The target is the NTR domain of mouse secreted frizzled-related protein 5, a modulator of Wnt signaling. The site of interest takes in a short strand, the loops around it and neighboring helices, and the binder is a nanobody (VHH).

Target sequence: CAQCEMEHSADGLMEQMCSSDFVVKMRIKEIKIDNGDRKLIGAQKKKKLLKAGPLKRKDTKKLVLHMKNGASCPCPQLDNLTGSFLVMGRKVEGQLLLTAVYRWDKKNKEMKFAVKFMFSYPC

Starting nanobody: QVQLQESGGGLVQAGGSLRLSCAASGRTISNFDLGWYRQAPGKEREFVATIDSDGDTLYADSVKGRFTISRDNAKNTVYLQMNSLKPEDTAVYYCAANRFERSSGDVGLVTATVYWGQGTQVTVSS

Computed backbone of the complex, before any changes:
């Protein structure tokens, strides 16, 4: 299962972001369930690509992230799709796999700071 | 393009104070996230303080309560007030400015650009 529990520290978020191939702040348009898996379909607007990794610019137009066996993975963060999310993943064999997802909260200074650290302290 | 120039460094006795300034030129930095970093001889560059465009601040634990970051968007400048200085604060201090841009269109691509200053030496004698 992808990491879905809210991190309380910038250090923990940094570790998750550094272990992921890409990080994007985006809205999630919908979640589809397909044969036990979940597909997170990103909204087309209001994306911020925070760590590009293997993503090319064309890949960011419509992001589809896969949660293998995700239907059996509890993720309370995704019960309500309003607002934006910090979404992390890996590219494996042409698929974008979800490694972590957290609700973006502008009042969460640890989350905002972790993102800024990615540019000042390379992994 | 943004150019950053630090000033205000120097030699100070332990317990003293210094105020560093970082003036930006080339463009307005009001939408930038700004920060201070330092590098002591033989050590890696470490985070000191940051202030975002909304005014939120964060400090390294080693400087909390002693250092204060601030910004003056009208002067295109960021400051670091350093009080109760210790010999361990001796380092070259660097100013940094970060800008995130999103391309126009249906799908926004975010790019991040980081600008660094040249650094200013701070030496704290015991």
């Amino acid at each position: 299962c992808a990491q879905c529990e809210m991190e309380h520290s910038a250090d923990g978020l940094m570790e998750q972001m550094c272990s992921s191939d890409f990080v994007v702040k985006m809205r999630i348009k919908e979640i589809k369930i397909d044969n036990g898996d979940r597909k997170l379909i990103g909204a087309q607007k209001k994306k911020k690509l925070l760590k590009a990794g293997p993503l090319k610019r064309k890949d960011t137009k419509k992001l589809v992230l896969h949660m293998k066996n995700g239907a059996s993975c509890p993720c309370p963060q995704l019960d309500n799709l309003t607002g934006s999310f910090l979404v992390m993943g890996r590219k494996v064999e042409g698929q974008l796999l979800l490694t972590a997802v957290y609700r973006w909260d502008k009042k969460n200074k640890e989350m905002k700071f972790a993102v800024k650290f990615m540019f000042s302290y390379p992994c | 393009q943004v150019q950053l120039q630090e000033s205000g460094g120097g030699l100070v006795q332990a317990g003293g104070s210094l105020r560093l300034s970082c003036a930006a030129s080339g463009r307005t930095i009001s939408n930038f996230d700004l920060g201070w970093y330092r590098q002591a001889p033989g050590k890696e560059r470490e985070f000191v303080a940051t202030i975002d465009s909304d005014g939120d601040t964060l400090y390294a634990d080693s400087v909390k309560g002693r250092f204060t970051i601030s910004r003056d968007n009208a002067k295109n400048t960021v400051y670091l007030q350093m009080n109760s200085l210790k010999p361990e604060d001796t380092a070259v201090y660097y100013c940094a400015a970060n800008r995130f841009e999103r391309s126009s269109g249906d799908v926004g691509l975010v790019t991040a650009t980081v600008y660094w200053g040249q650094g200013t030496q701070v030496t704290v004698s015991s």

All structures and binding effects here are computed, and none has been checked by experiment. Numbering runs sequentially along each chain, with no antibody scheme. Each candidate mutates the reference, meaning the best nanobody so far, and is compared with it.

Q: The starting design has no reliable pose, so its contacts are unknown. What does F100I/G108E in CDR3 do?

A: The pair is predicted to be very helpful and becomes the reference. I100 rests on target F119, while E108 lies against target K48 and forms backbone hydrogen bonds with K47 and L49. Replacing a flexible glycine may steady this strand pairing, though either mutation could drive the gain.

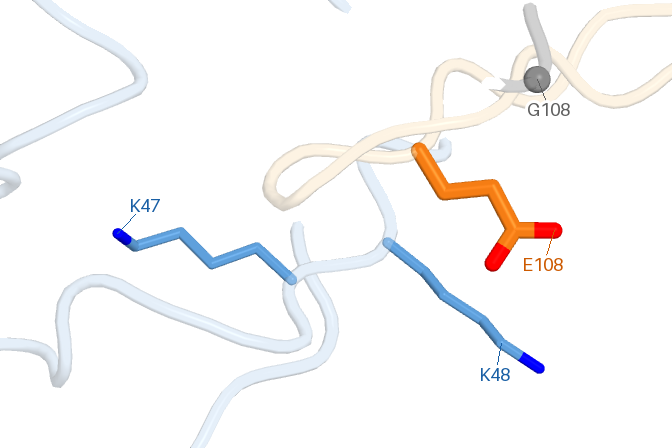
G108E by target K47 and K48, with the old binder overlaid on the new pose (old side chain gray, new orange, target blue). In every panel, a dashed line is a polar contact in that particular model; some don't hold up in repeat predictions, and the text doesn't count them.

Q: In CDR2, L58 touches target F113, and in CDR3, R102 sits near the like-charged target K48. How does L58N/R102D fare?

A: It is predicted to be very harmful, leaving no dependable pose. Losing leucine's hydrophobic contact may outweigh any relief of charge repulsion.

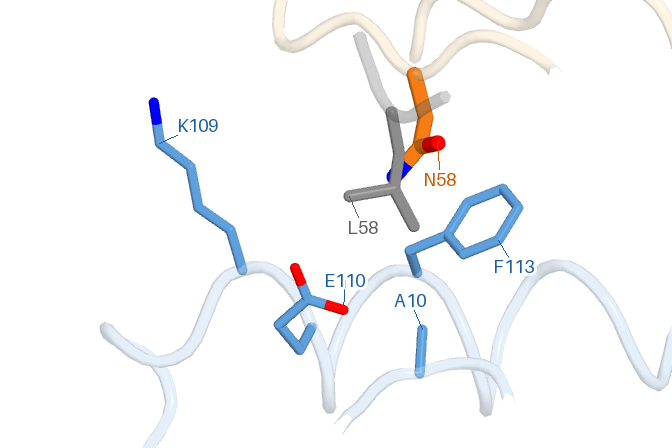
L58N with target A10, K109, E110 and F113.

Q: CDR2's D56 forms a salt bridge with target K112 and touches F113, while CDR3's V114 meets target F119 and S120. What about D56W/V114L?

A: The prediction is severe harm. The nanobody can no longer be placed with confidence, perhaps because of the added bulk or the missing acid.

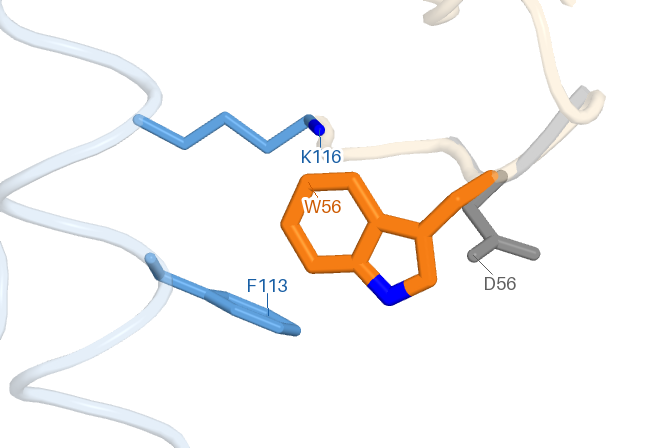
D56W near target F113 and K116, with the old binder overlaid on the new pose.

Q: D106 in CDR3 leans on target K45 and pairs its backbone with K46 and K47. What happens with D106Q?

A: This is predicted to be harmful, though with some doubt. Q106 keeps the backbone bonds but loses K45, suggesting that an acid better suits this run of lysines.

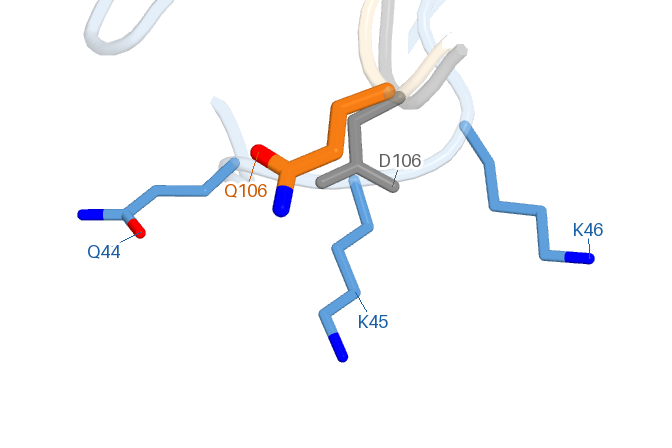
D106Q beside target Q44, K45 and K46.

Q: With L58 on target F113 and R102 near target K48, what does L58M/R102Y do?

A: It is predicted to be harmless but no better, so the reference stays. M58 reaches target A10 and E110 as well as F113, and Y102 lies on target K48 and L50. Losses elsewhere, including binder V110's backbone bond to target L49, may cancel these gains.

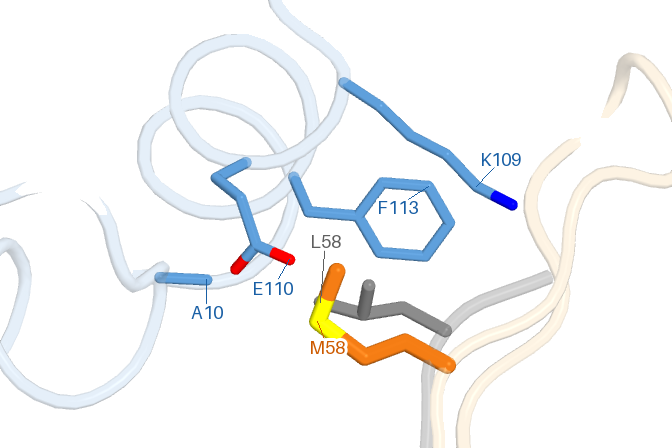
L58M among target A10, K109, E110 and F113.

Q: L34 in CDR1 only grazes target F117. Does L34V matter?

A: The swap looks harmless in the prediction, with no real change, and is not kept. Valine also just brushes F117, so this position probably adds little to the interface.

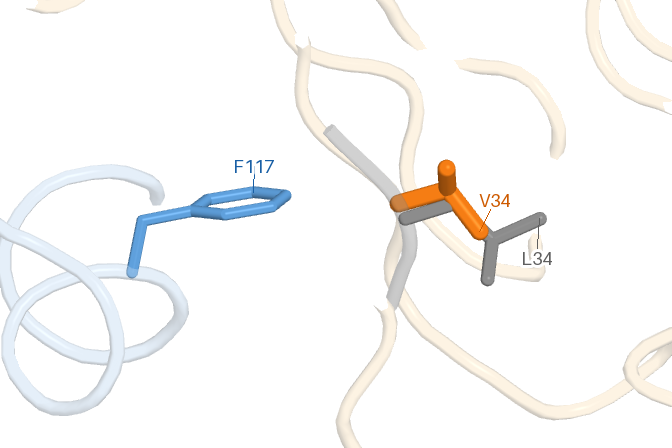
L34V and target F117.

Q: E108 pairs with the target strand beside K48, and V114 touches target F119 and S120. What follows from E108K/V114Y?

A: Together they are predicted to be very harmful, and no convincing pose emerges. A lysine may be repelled by the target's own, or tyrosine may not fit where valine did.

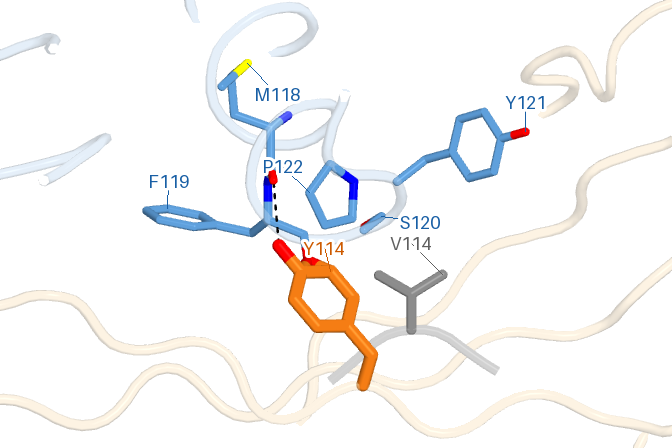
V114Y with target M118 through P122.

Q: Like E108, V110 bonds to the target strand's backbone, and it also packs against target L50 and F119. How about E108Y/V110E?

A: Predicted harm is large, and the pose becomes uncertain. Putting a charge against hydrophobic L50 and F119 is a plausible cause, although Y108 may contribute.

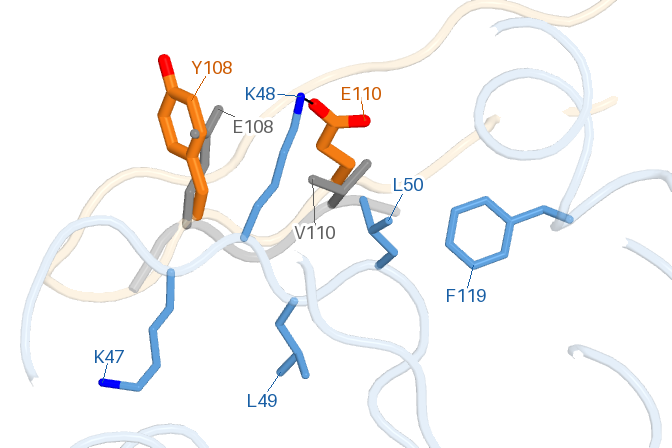
V110E and E108Y with target K47 through L50 and F119.

Q: CDR1's D33 touches target K116 and F117, and E108 lies along target K48. What is the effect of D33I/E108V?

A: This candidate is predicted to be strongly harmful and has no reliable pose. Trading acids for hydrophobic side chains may suit the lysine-rich site poorly.

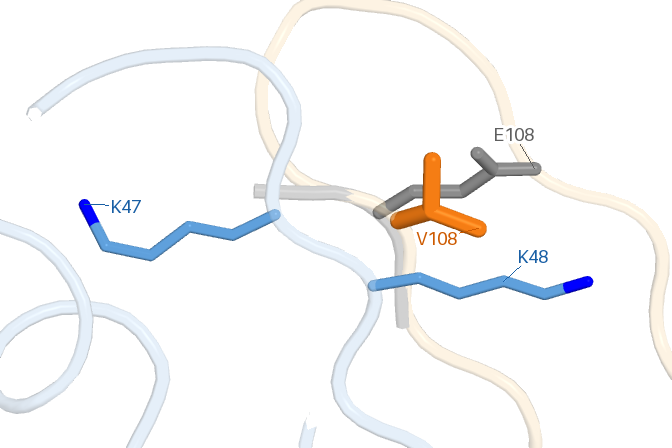
E108V next to target K47 and K48.

Q: D33 rests on target K116 and F117, while CDR2's D52 forms salt bridges with target K112 and K116. What does D33Y/D52I bring?

A: The combination is predicted to be very harmful. The pose shifts, with Y33 only skimming target K116 and S120. I52 packs against K116 and F117 but cannot form salt bridges, a likely part of the cost.

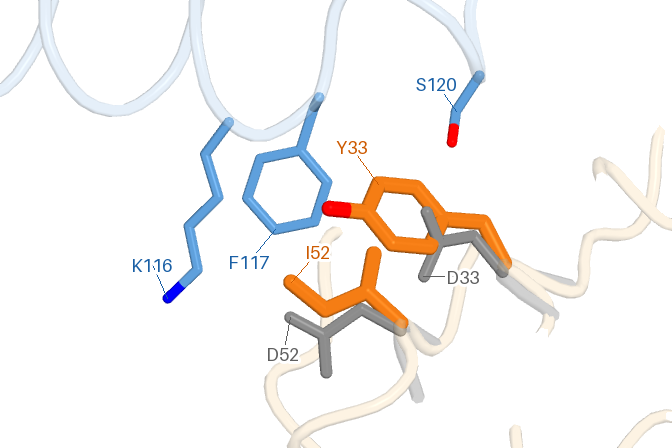
D52I and D33Y by target K116, F117 and S120, with the old binder overlaid on the new pose.

Q: In CDR3, T111 brushes target F119 and A112 sits against it. How does T111I/A112I do?

A: It comes out as very harmful in the prediction. I112 still meets F119, but I111 finds no lasting contact and binder I100 loses F119. Extra bulk may disturb the packing around that ring.

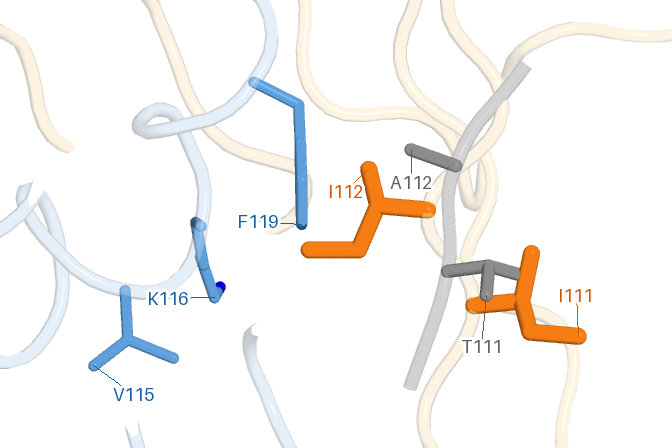
A112I and T111I with target V115, K116 and F119.

Q: R102 is close to target K48, and CDR3's L109 touches target L49. What comes of R102E/L109W?

A: The pair is predicted to be slightly helpful and becomes the reference. E102 forms a salt bridge with K48, while W109 keeps L49 and extends to target A52, K56 and T60. Both charge matching and broader packing could help, and their shares cannot be separated.

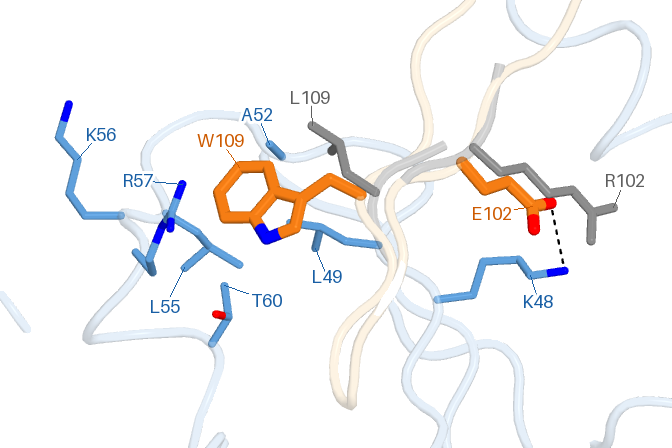
L109W and R102E among target K48, L49, A52, K56 and T60.

Q: L58 contacts target F113, while G105 in CDR3 has no consistent partner. What about L58F/G105D?

A: Severe harm is predicted, with no trustworthy pose. The loop may need glycine's flexibility, or phenylalanine may fit poorly, but there are no contacts to settle it.

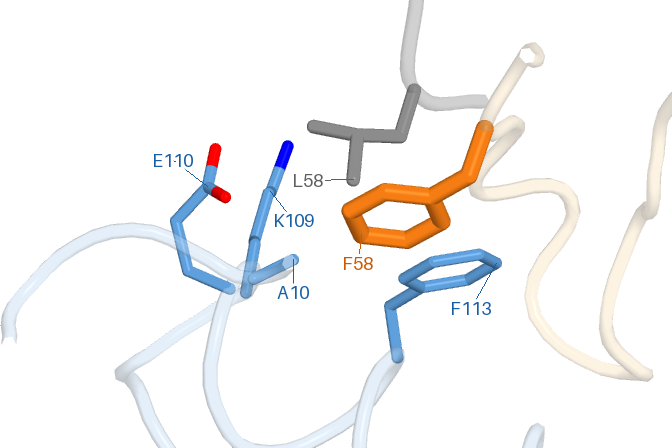
L58F with target A10, K109, E110 and F113.

Q: D33 still touches target K116 and F117. What does D33Y do alone?

A: It is predicted to be harmful. Y33 keeps both partners, but binder N98 and I100 lose their contacts with K116, suggesting that the large ring unsettles its neighbors.

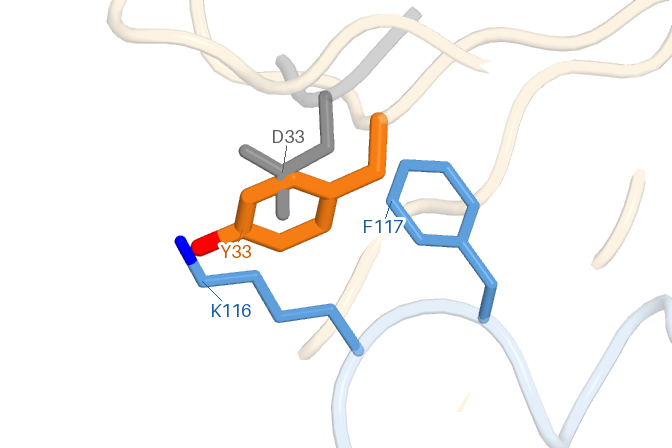
D33Y beside target K116 and F117.

Q: And what about D33N, at that same contact with target K116 and F117?

A: This mutation is predicted to be helpful and is carried into the reference. N33 packs only against F117, and framework F47 regains a contact with target D11. A small, neutral side chain may sit more comfortably by the aromatic ring, though the contacts do not fully explain the gain.

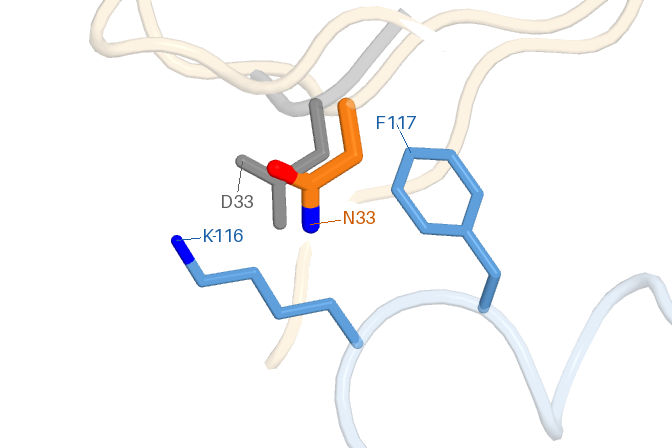
D33N beside target K116 and F117.

Q: V107 in CDR3 nestles against target K47 and T60. How does V107K fare?

A: The change is predicted to be very harmful. K107 hardly reaches target K47 and K48, and framework contacts with target P122 and D11 disappear. Repulsion between lysines is a likely reason.

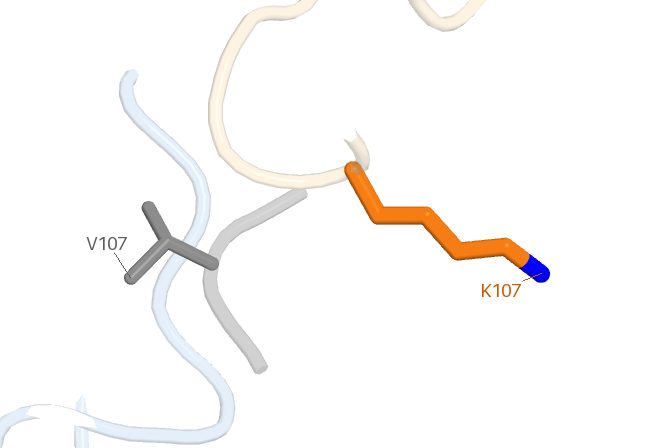
V107K, with the old binder overlaid on the new pose.

Q: With L58 on target F113 and V107 on target K47 and T60, what does L58W/V107Y do?

A: The predicted effect is harmful. W58 spreads over target K109, K112, F113 and F117, and Y107 hydrogen bonds to target Q44. These additions apparently fail to repay the loss of valine's packing and of framework contacts with target P122 and D11.

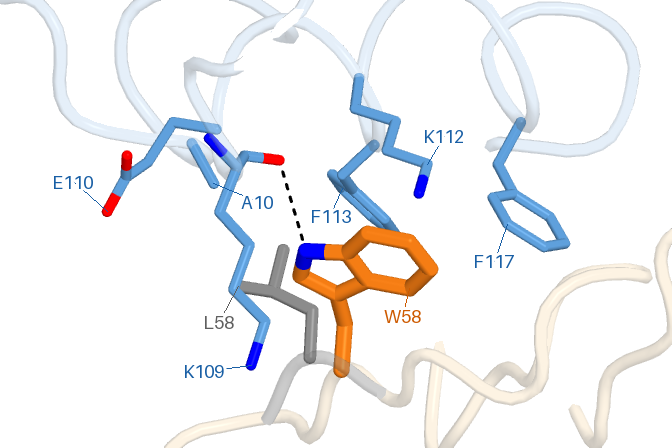
L58W among target K109, K112, F113 and F117.

Q: E108 lies against target K48 and bonds to the backbone of K47 and L49. What happens with E108D?

A: Shortening the acid is predicted to be harmful. D108 keeps those contacts, but binder D106 loses target K45 and its backbone bond to K47. Aspartate's weaker preference for strands may loosen the pairing.

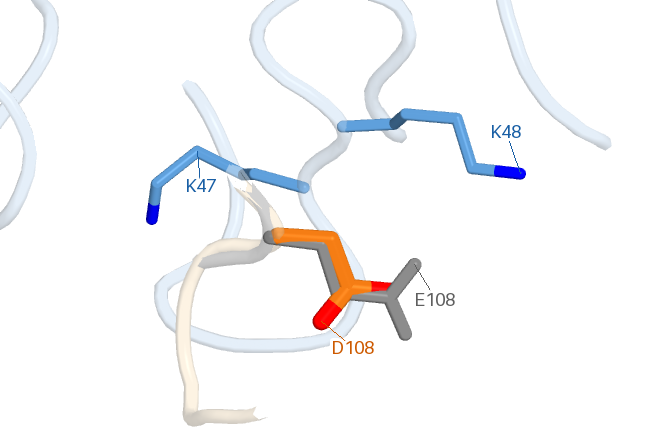
E108D next to target K47 and K48.

Q: D56 touches target F113, and I100 sits on target K116 and F119. What does D56Y/I100R do?

A: It is predicted to be very harmful. Y56 packs against target K109 and F113. R100 keeps F119 and bonds to the backbone of target V115, but brings positive charge near target K48, which may account for some of the loss.

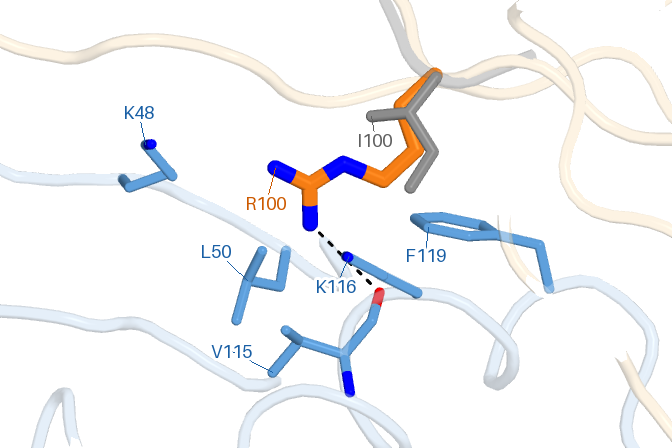
I100R with target K48, L50, V115, K116 and F119.

The best design overall carries D33N/F100I/R102E/G108E/L109W. It ranks far above the start in the predictions and has a confidently modeled interface.

Final nanobody: QVQLQESGGGLVQAGGSLRLSCAASGRTISNFNLGWYRQAPGKEREFVATIDSDGDTLYADSVKGRFTISRDNAKNTVYLQMNSLKPEDTAVYYCAANRIEESSGDVEWVTATVYWGQGTQVTVSS

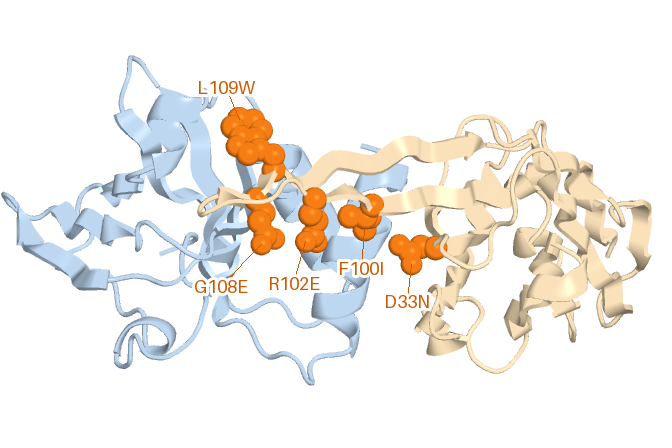
The final complex, with the target pale blue, the binder pale orange and side chains that differ from the start as orange spheres.

The predictions favor a binder whose CDR3 pairs with target K46, K47 and L49 through the backbone of D106, E108 and V110, with glutamate preferred at 108. Compact hydrophobic residues at binder 100, 110, 112 and 114 surround target F119, and valine suits 107. An acid at 102 and tryptophan at 109 add a little as a pair.

Against the target helix, they favor a small, neutral N33 on target F117, an acidic D52 facing target K116, and leucine or perhaps methionine at 58 on target F113. Framework Y37, R45 and W116 cover target S120 and P122. The things to avoid are positive charge near target K47 and K48, polar replacements for the hydrophobic contacts, and extra bulk at binder 33 or around target F119, bearing in mind that several of these cautions rest on paired mutations.